Client: A valine sits among glutamates on an exposed helix of my target, the phosphocarrier protein HPr from Bacillaceae. My binder is an antibody Fv, with its heavy chain (HC) and light chain (LC) each numbered sequentially.

Target: MLEKKITVNNTTGIHARPATKLTTTASKFQSEVQIEYAGRVVNVKSIMGVMSLGVPGGAEVIVRVTGVDEEETLVEMLKLFEDNFGE

Starting design: VH: EVQLVQSGAEVKKPGESLKISCKGSGYDFKYFYSGWVRQMPGKGLEWMGIIVQVLDVTRYSPSFQGQVTISADKSISTAYLQWSSLKASDTAMYYCARRDAGPGVNYGFDYWGQGTLVTVSS VL: QSVLTQPPSVSGAPGQRVTISCTGSSSNIGGGEDVHWYQQLPGTAPKLLIYGNSNRASGVPDRFSGSKSGTSASLAITGLQSEDEADYYCQSDEVGTKLIVFGGGTKLTVL

A model of the two together, with the target as the first chain:
Amino acid sequence: MLEKKITVNNTTGIHARPATKLTTTASKFQSEVQIEYAGRVVNVKSIMGVMSLGVPGGAEVIVRVTGVDEEETLVEMLKLFEDNFGE
Amino acid sequence: EVQLVQSGAEVKKPGESLKISCKGSGYDFKYFYSGWVRQMPGKGLEWMGIIVQVLDVTRYSPSFQGQVTISADKSISTAYLQWSSLKASDTAMYYCARRDAGPGVNYGFDYWGQGTLVTVSS
Amino acid sequence: QSVLTQPPSVSGAPGQRVTISCTGSSSNIGGGEDVHWYQQLPGTAPKLLIYGNSNRASGVPDRFSGSKSGTSASLAITGLQSEDEADYYCQSDEVGTKLIVFGGGTKLTVL
């Protein structure tokens, strides 16, 4: 299990389009992916779960990854946050 | 273009410390693996360890665990291999190599440094 | 600790075909881990030839090909040229631990 604290830099936070990018990217990997925000934890492979967090721009989240490809998975998750989900 | 440039050859005595470097350019260094490989004179390639720079996670071959330290400085795109106390048996060529972390496929070590020759003798 | 076994040497005449074997076990190749191949010309750093069992790296000619079956992999070189004289290494991962494993290397001599 690996985890990383990450800031959501895009101004609108994790809305439908970022949630879709997170979910589709995470689904390419075998590892389980979770996001924690404000004490709530959701499965990133569930778009409904991600949307339910209501993460605003500038918020800090914790991404947790567990599995055989956890290193590669976490690296790709970090790239999405750095790229502001293509926005 | 992608390049890995290693620090120059070293001539050392047993018991001395050493830190050699591998500077990556032409790619976003922090999102790749950097691996270290030893080649003793006339021998094959031996994997020593690997670092995922952005995660600051290291993994060592059992043969090298506790014998060397692998680290990186992301701000200058440089990976390091370090000994606290060299032995004559550390005389070898040392290569760094990068590995992409693409989804679903292990891409192998696609770019290699030129090597750093370390000679340890009295 | 798992090992990948390669013949110490192979030879062939110019224009001919040679193959280099890489024999693993269920703890690496046979467990579904990919095989990569590297060429090391005399006095130079290794260079990636084949990744993911059968994919040629950029700039590698078609006469180099890789395959994997069961617990083993093979590198084939057709149209053998004098510049192909080098050491060749296979590489895979250990299942579960993700430890990186190199074969012992094969010296190719072009006669």

How do they meet?

Consultant: HC Y31 and HC L55 rest against that valine, V75. Around it, HC K30 forms a salt bridge with target E82, HC R59 forms one with target E71, and HC Y33 hydrogen-bonds to target E71 and E72. All structures and binding changes here come from a model's prediction and rating of each mutant's interface, not from measurement.

Client: What does HC V105→I do?

Consultant: Predicted affinity is essentially unchanged. Neither side chain keeps a contact with HPr, so the starting design remains the running best.

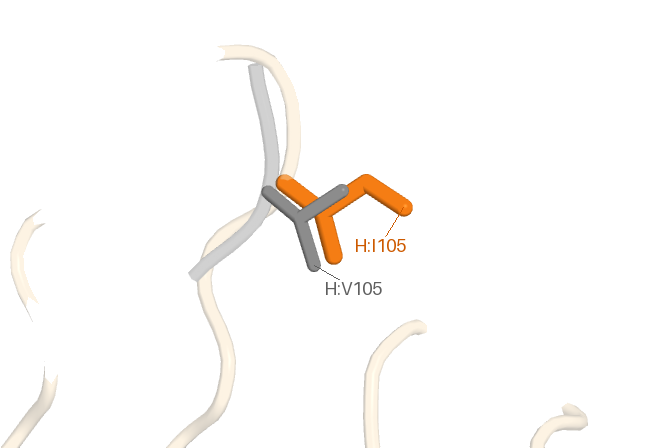
HC V105→I is shown with the old side chain gray and the new one orange; target residues, blue in close-ups, are too distant to appear. Only one of the repeated predictions is pictured each time, with dashes for its possible hydrogen bonds; a bond that most other predictions lack is treated as absent in the text.

Client: And LC K98→M?

Consultant: The modelled interaction gets much weaker, so lysine stays. It only grazes target V68, yet with methionine the antibody cannot be placed reliably on HPr. That faint contact doesn't explain so large a loss.

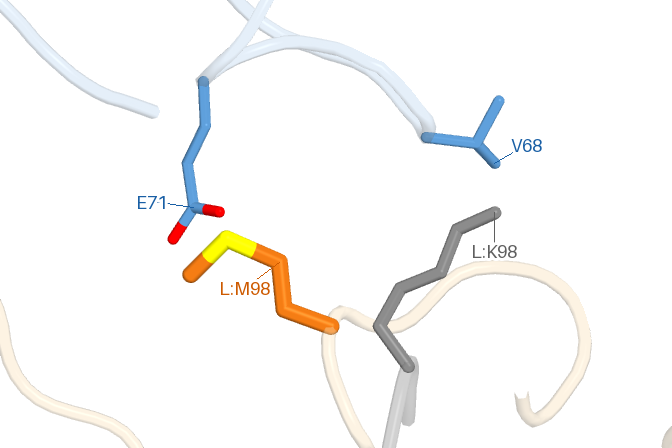
LC K98→M is overlaid on the earlier pose beside target V68 and E71.

Client: What about HC A101→T?

Consultant: Predicted affinity rises, and this becomes the running best. Alanine in this CDR-H3 position leans on target E72; threonine keeps that contact and also reaches V75. Its small branched side chain probably covers more of the valine's nonpolar surface.

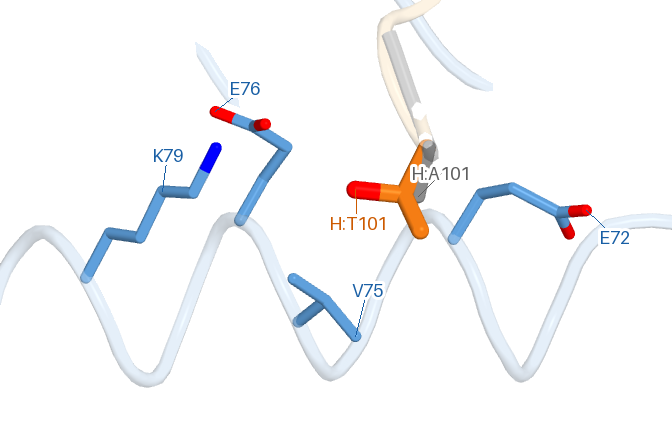
HC A101→T appears with target E72, V75, E76 and K79.

Client: How does HC R59→Y fare?

Consultant: Predicted affinity falls, and arginine stays. Tyrosine touches and hydrogen-bonds to target E71, but the salt bridge is gone. HC Y33 also loses its bond to that glutamate, while LC K98 gains contact with it. A neutral donor seems a poor substitute for a positive charge here.

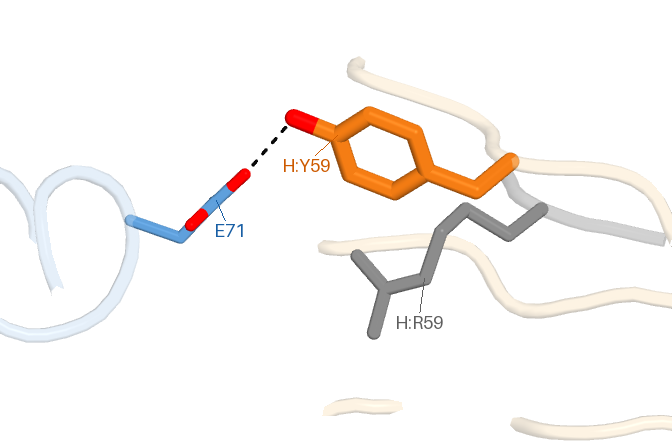
HC R59→Y is drawn beside target E71.

Client: Suppose HC Y31→P comes with HC L55→D?

Consultant: The modelled interaction becomes far weaker, and both are dropped. HC Y31 lay against target V75 and K79 and bonded to E82, while HC L55 covered E71, L74 and V75. The mutant has no dependable placement. Losing the ring or putting an acid near target E71 could each be responsible.

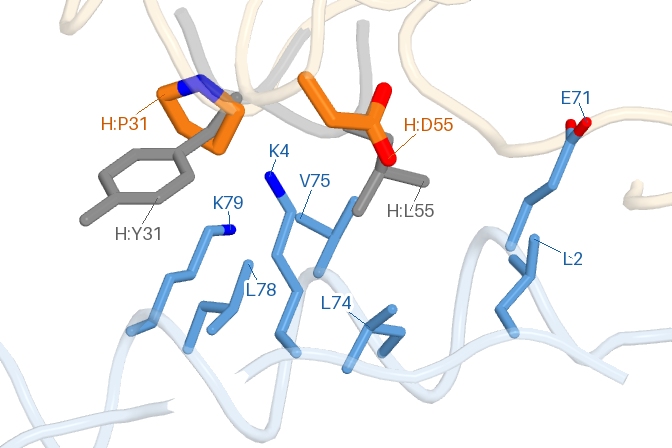
HC Y31→P and HC L55→D are overlaid on the earlier pose with target L2, K4, E71, L74, V75, L78 and K79.

Client: And HC L55→N with HC V57→S?

Consultant: Predicted affinity falls sharply, so neither is kept. Two nonpolar CDR-H2 side chains turn polar, and the docking becomes uncertain. HC V57 only brushed target E71, so I suspect the loss of leucine's contact with target L74 and V75, though the pair doesn't isolate it.

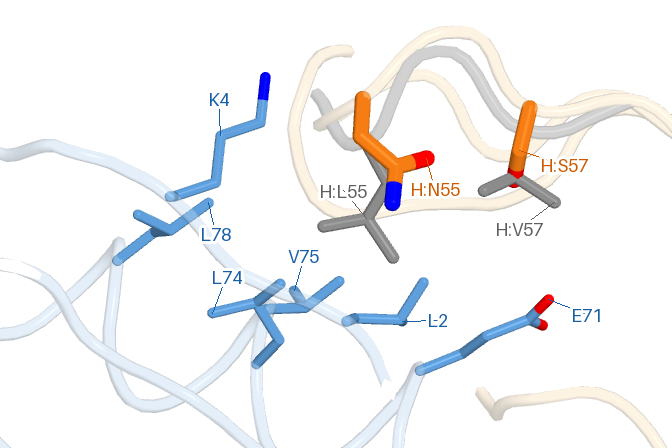
HC L55→N and HC V57→S are superimposed on the earlier pose near target L2, K4, E71, L74, V75 and L78.

Client: What happens with HC Y31→F?

Consultant: The modelled interaction gets stronger, giving a new running best. Removing the hydroxyl costs this CDR-H1 residue its hydrogen bond to target E82, but the ring now lies against L78 and E82 as well as V75 and K79. Broader packing apparently outweighs an exposed bond that water could also satisfy.

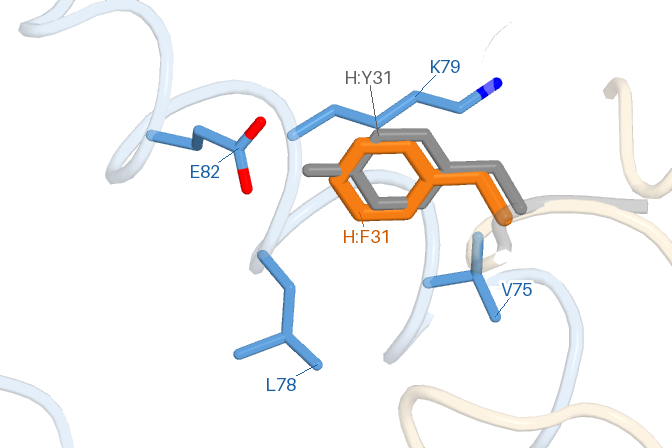
HC Y31→F appears with target V75, L78, K79 and E82.

Client: How about HC V54→Y plus HC R99→V?

Consultant: Predicted affinity falls steeply, and the pair is discarded. At HC 54, tyrosine still touches target L78 and adds a hydrogen bond to E82, but the backbone bond to K4 disappears. HC 99 loses its light contact with target E72. Elsewhere, HC F31 leaves target L78 and HC Y33 loses its bond to E71, despite new bonds from HC Y33 and HC Y107 to E72. Either mutation could drive this rearrangement.

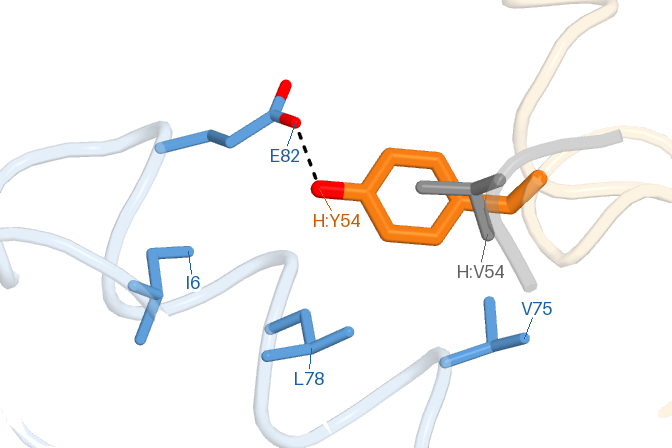
HC V54→Y is shown with target I6, V75, L78 and E82.

Client: What of HC F31→V together with LC K98→M?

Consultant: This gives a much weaker modelled interaction, and the running best stands. No trustworthy complex emerges. Valine removes the ring spanning the target helix from V75 to E82, but LC K98→M was already very damaging alone, so valine's share is unknown.

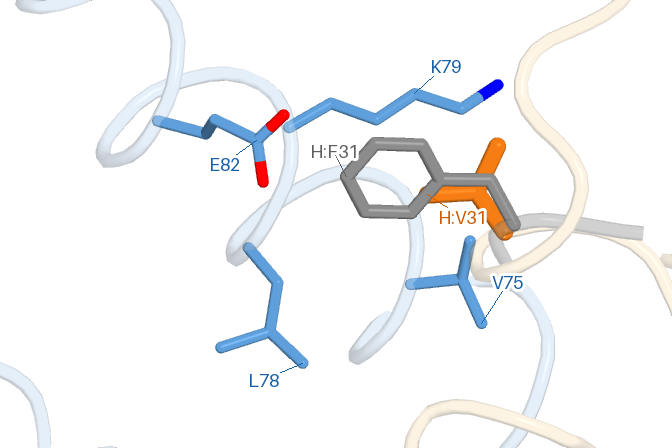
HC F31→V is overlaid on the earlier pose beside target V75, L78, K79 and E82.

Client: And HC T101→Y with HC P103→W?

Consultant: Predicted affinity falls; neither carries forward. Tyrosine keeps target E72 but loses V75. Tryptophan retains proline's contact with target K28 while trading F29 for T25 and E76, and the salt bridge from HC D56 to target K4 breaks. These larger rings may fit CDR-H3's space less well.

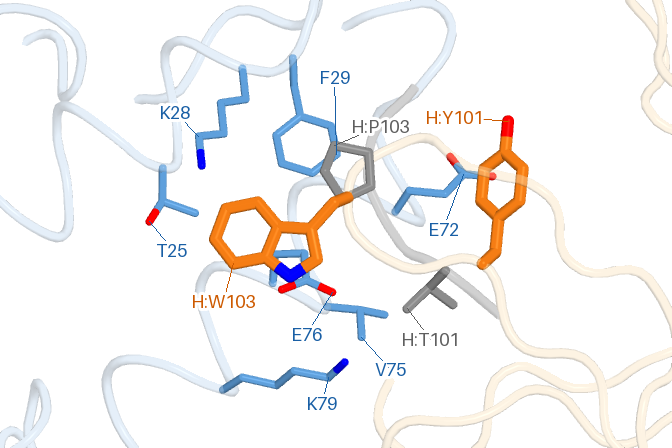
HC T101→Y and HC P103→W appear with target T25, K28, F29, E72, V75, E76 and K79.

Client: What do HC V54→D and HC T101→W do?

Consultant: They make the modelled interaction far weaker and are set aside. HC V54 touched target L78, and HC T101 touched E72 and V75, whereas the mutant's position is unresolved. A charge beside leucine, excess bulk at HC 101, or both could explain it.

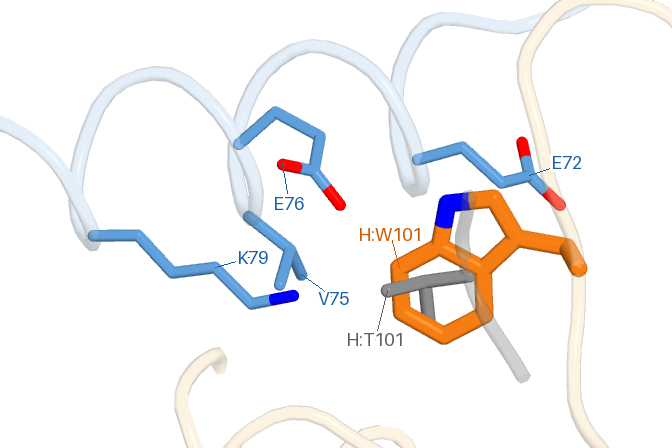
HC T101→W is drawn with target E72, V75, E76 and K79.

Client: How does HC T101→E with HC G102→P turn out?

Consultant: Predicted affinity falls a long way, leaving the running best unchanged. The new glutamate loses target V75 and sits against E72, where like charges should repel. At HC 102, glycine skimmed target F29 and E76; proline skims only E76 and may constrain the loop. HC Y33 loses its bonds to target E71 and E72, and HC D56 its bridge to K4. The two mutations' effects can't be separated.

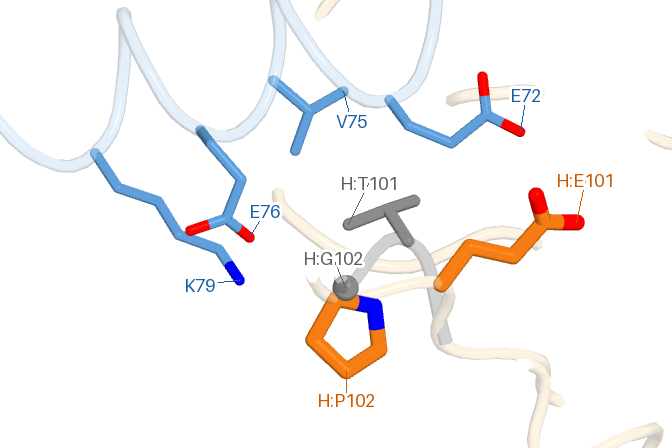
HC T101→E and HC G102→P are shown near target E72, V75, E76 and K79.

Client: What about HC V52→I?

Consultant: The modelled interaction strengthens, and isoleucine joins the running best. Both side chains make only marginal contact with target V75, so the contacts don't account for the gain. The extra carbon might improve packing around CDR-H2.

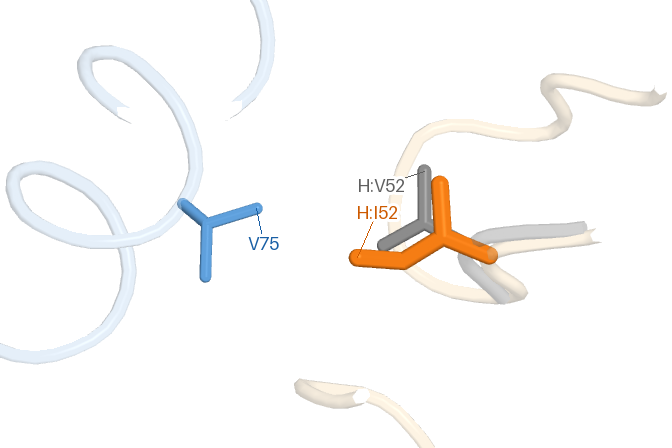
HC V52→I appears beside target V75.

Client: And HC L55→F?

Consultant: There is a large fall in predicted affinity, so leucine stays. Phenylalanine keeps target E71, L74 and V75 and even reaches L2, but HC D56 loses its salt bridge to target K4. The ring may be too bulky for the loop to sit as before; touching more residues need not mean fitting better.

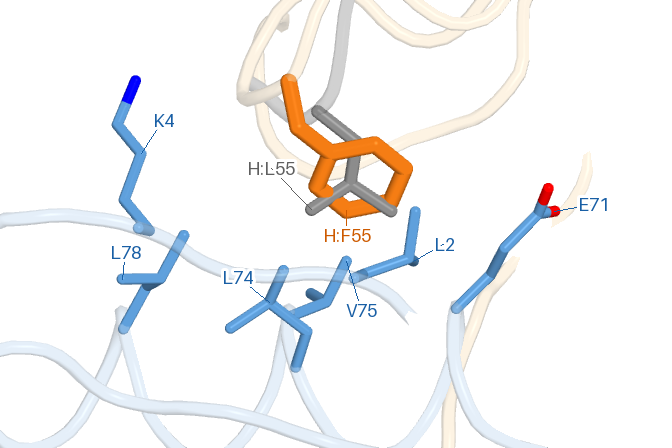
HC L55→F is shown with target L2, K4, E71, L74, V75 and L78.

Client: What comes of HC Q53→P with HC N106→S?

Consultant: Predicted affinity rises, and both enter the running best. Neither position holds a contact with HPr before or after. However, HC I52 and HC V54 now settle against target V75, and HC Y33 against E72. Proline may shape CDR-H2 to present its neighbours better, though the CDR-H3 serine could also contribute.

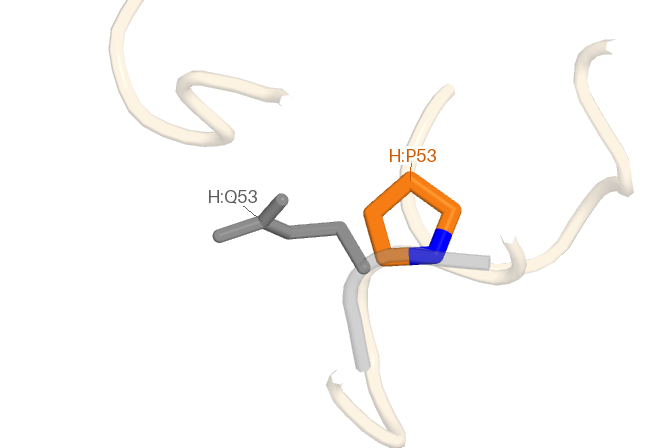
HC Q53→P is shown with no target residue near enough to draw.

Client: How does HC F31→A do?

Consultant: The modelled interaction gets weaker, so phenylalanine is retained. Its ring covered target V75, L78, K79 and E82, while alanine scarcely reaches V75 and K79. HC V54 also loses target L78. A methyl group seems too small for this patch.

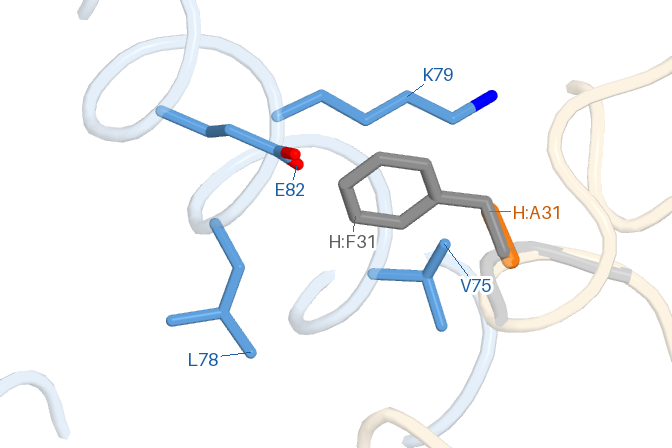
HC F31→A appears with target V75, L78, K79 and E82.

Client: Which design is best overall?

Consultant: The one carrying HC Y31→F, V52→I, Q53→P, A101→T and N106→S, with LC unchanged. Its predicted affinity is far above the starting design's, and its interface is modelled with confidence.

Final design: VH: EVQLVQSGAEVKKPGESLKISCKGSGYDFKFFYSGWVRQMPGKGLEWMGIIIPVLDVTRYSPSFQGQVTISADKSISTAYLQWSSLKASDTAMYYCARRDTGPGVSYGFDYWGQGTLVTVSS VL: QSVLTQPPSVSGAPGQRVTISCTGSSSNIGGGEDVHWYQQLPGTAPKLLIYGNSNRASGVPDRFSGSKSGTSASLAITGLQSEDEADYYCQSDEVGTKLIVFGGGTKLTVL

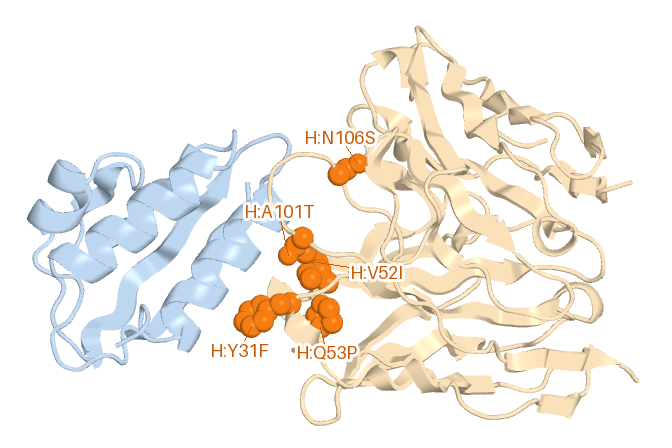
The whole final complex shows the target in pale blue and the binder in pale orange, with side chains that differ from the start as orange spheres.

Client: So what does this target want from a binder?

Consultant: The predictions favor snug nonpolar cover over target L74, V75 and L78: phenylalanine at HC 31, aliphatic side chains at HC 52, 54 and 55, and a compact threonine at HC 101. Around that patch, they favor partners for the glutamates, with HC R59 pairing with target E71, HC K30 with E82, and HC Y33 bonding to E71 and E72. HC P103 rests on target K28 and F29 at the edge.

They disfavor shrinking HC 31, putting phenylalanine at HC 55, or swapping HC R59 for tyrosine or LC K98 for methionine. Less certainly, because those mutations came in pairs, they argue against polar residues at HC 54 and 55, and against large rings or an acid at HC 101.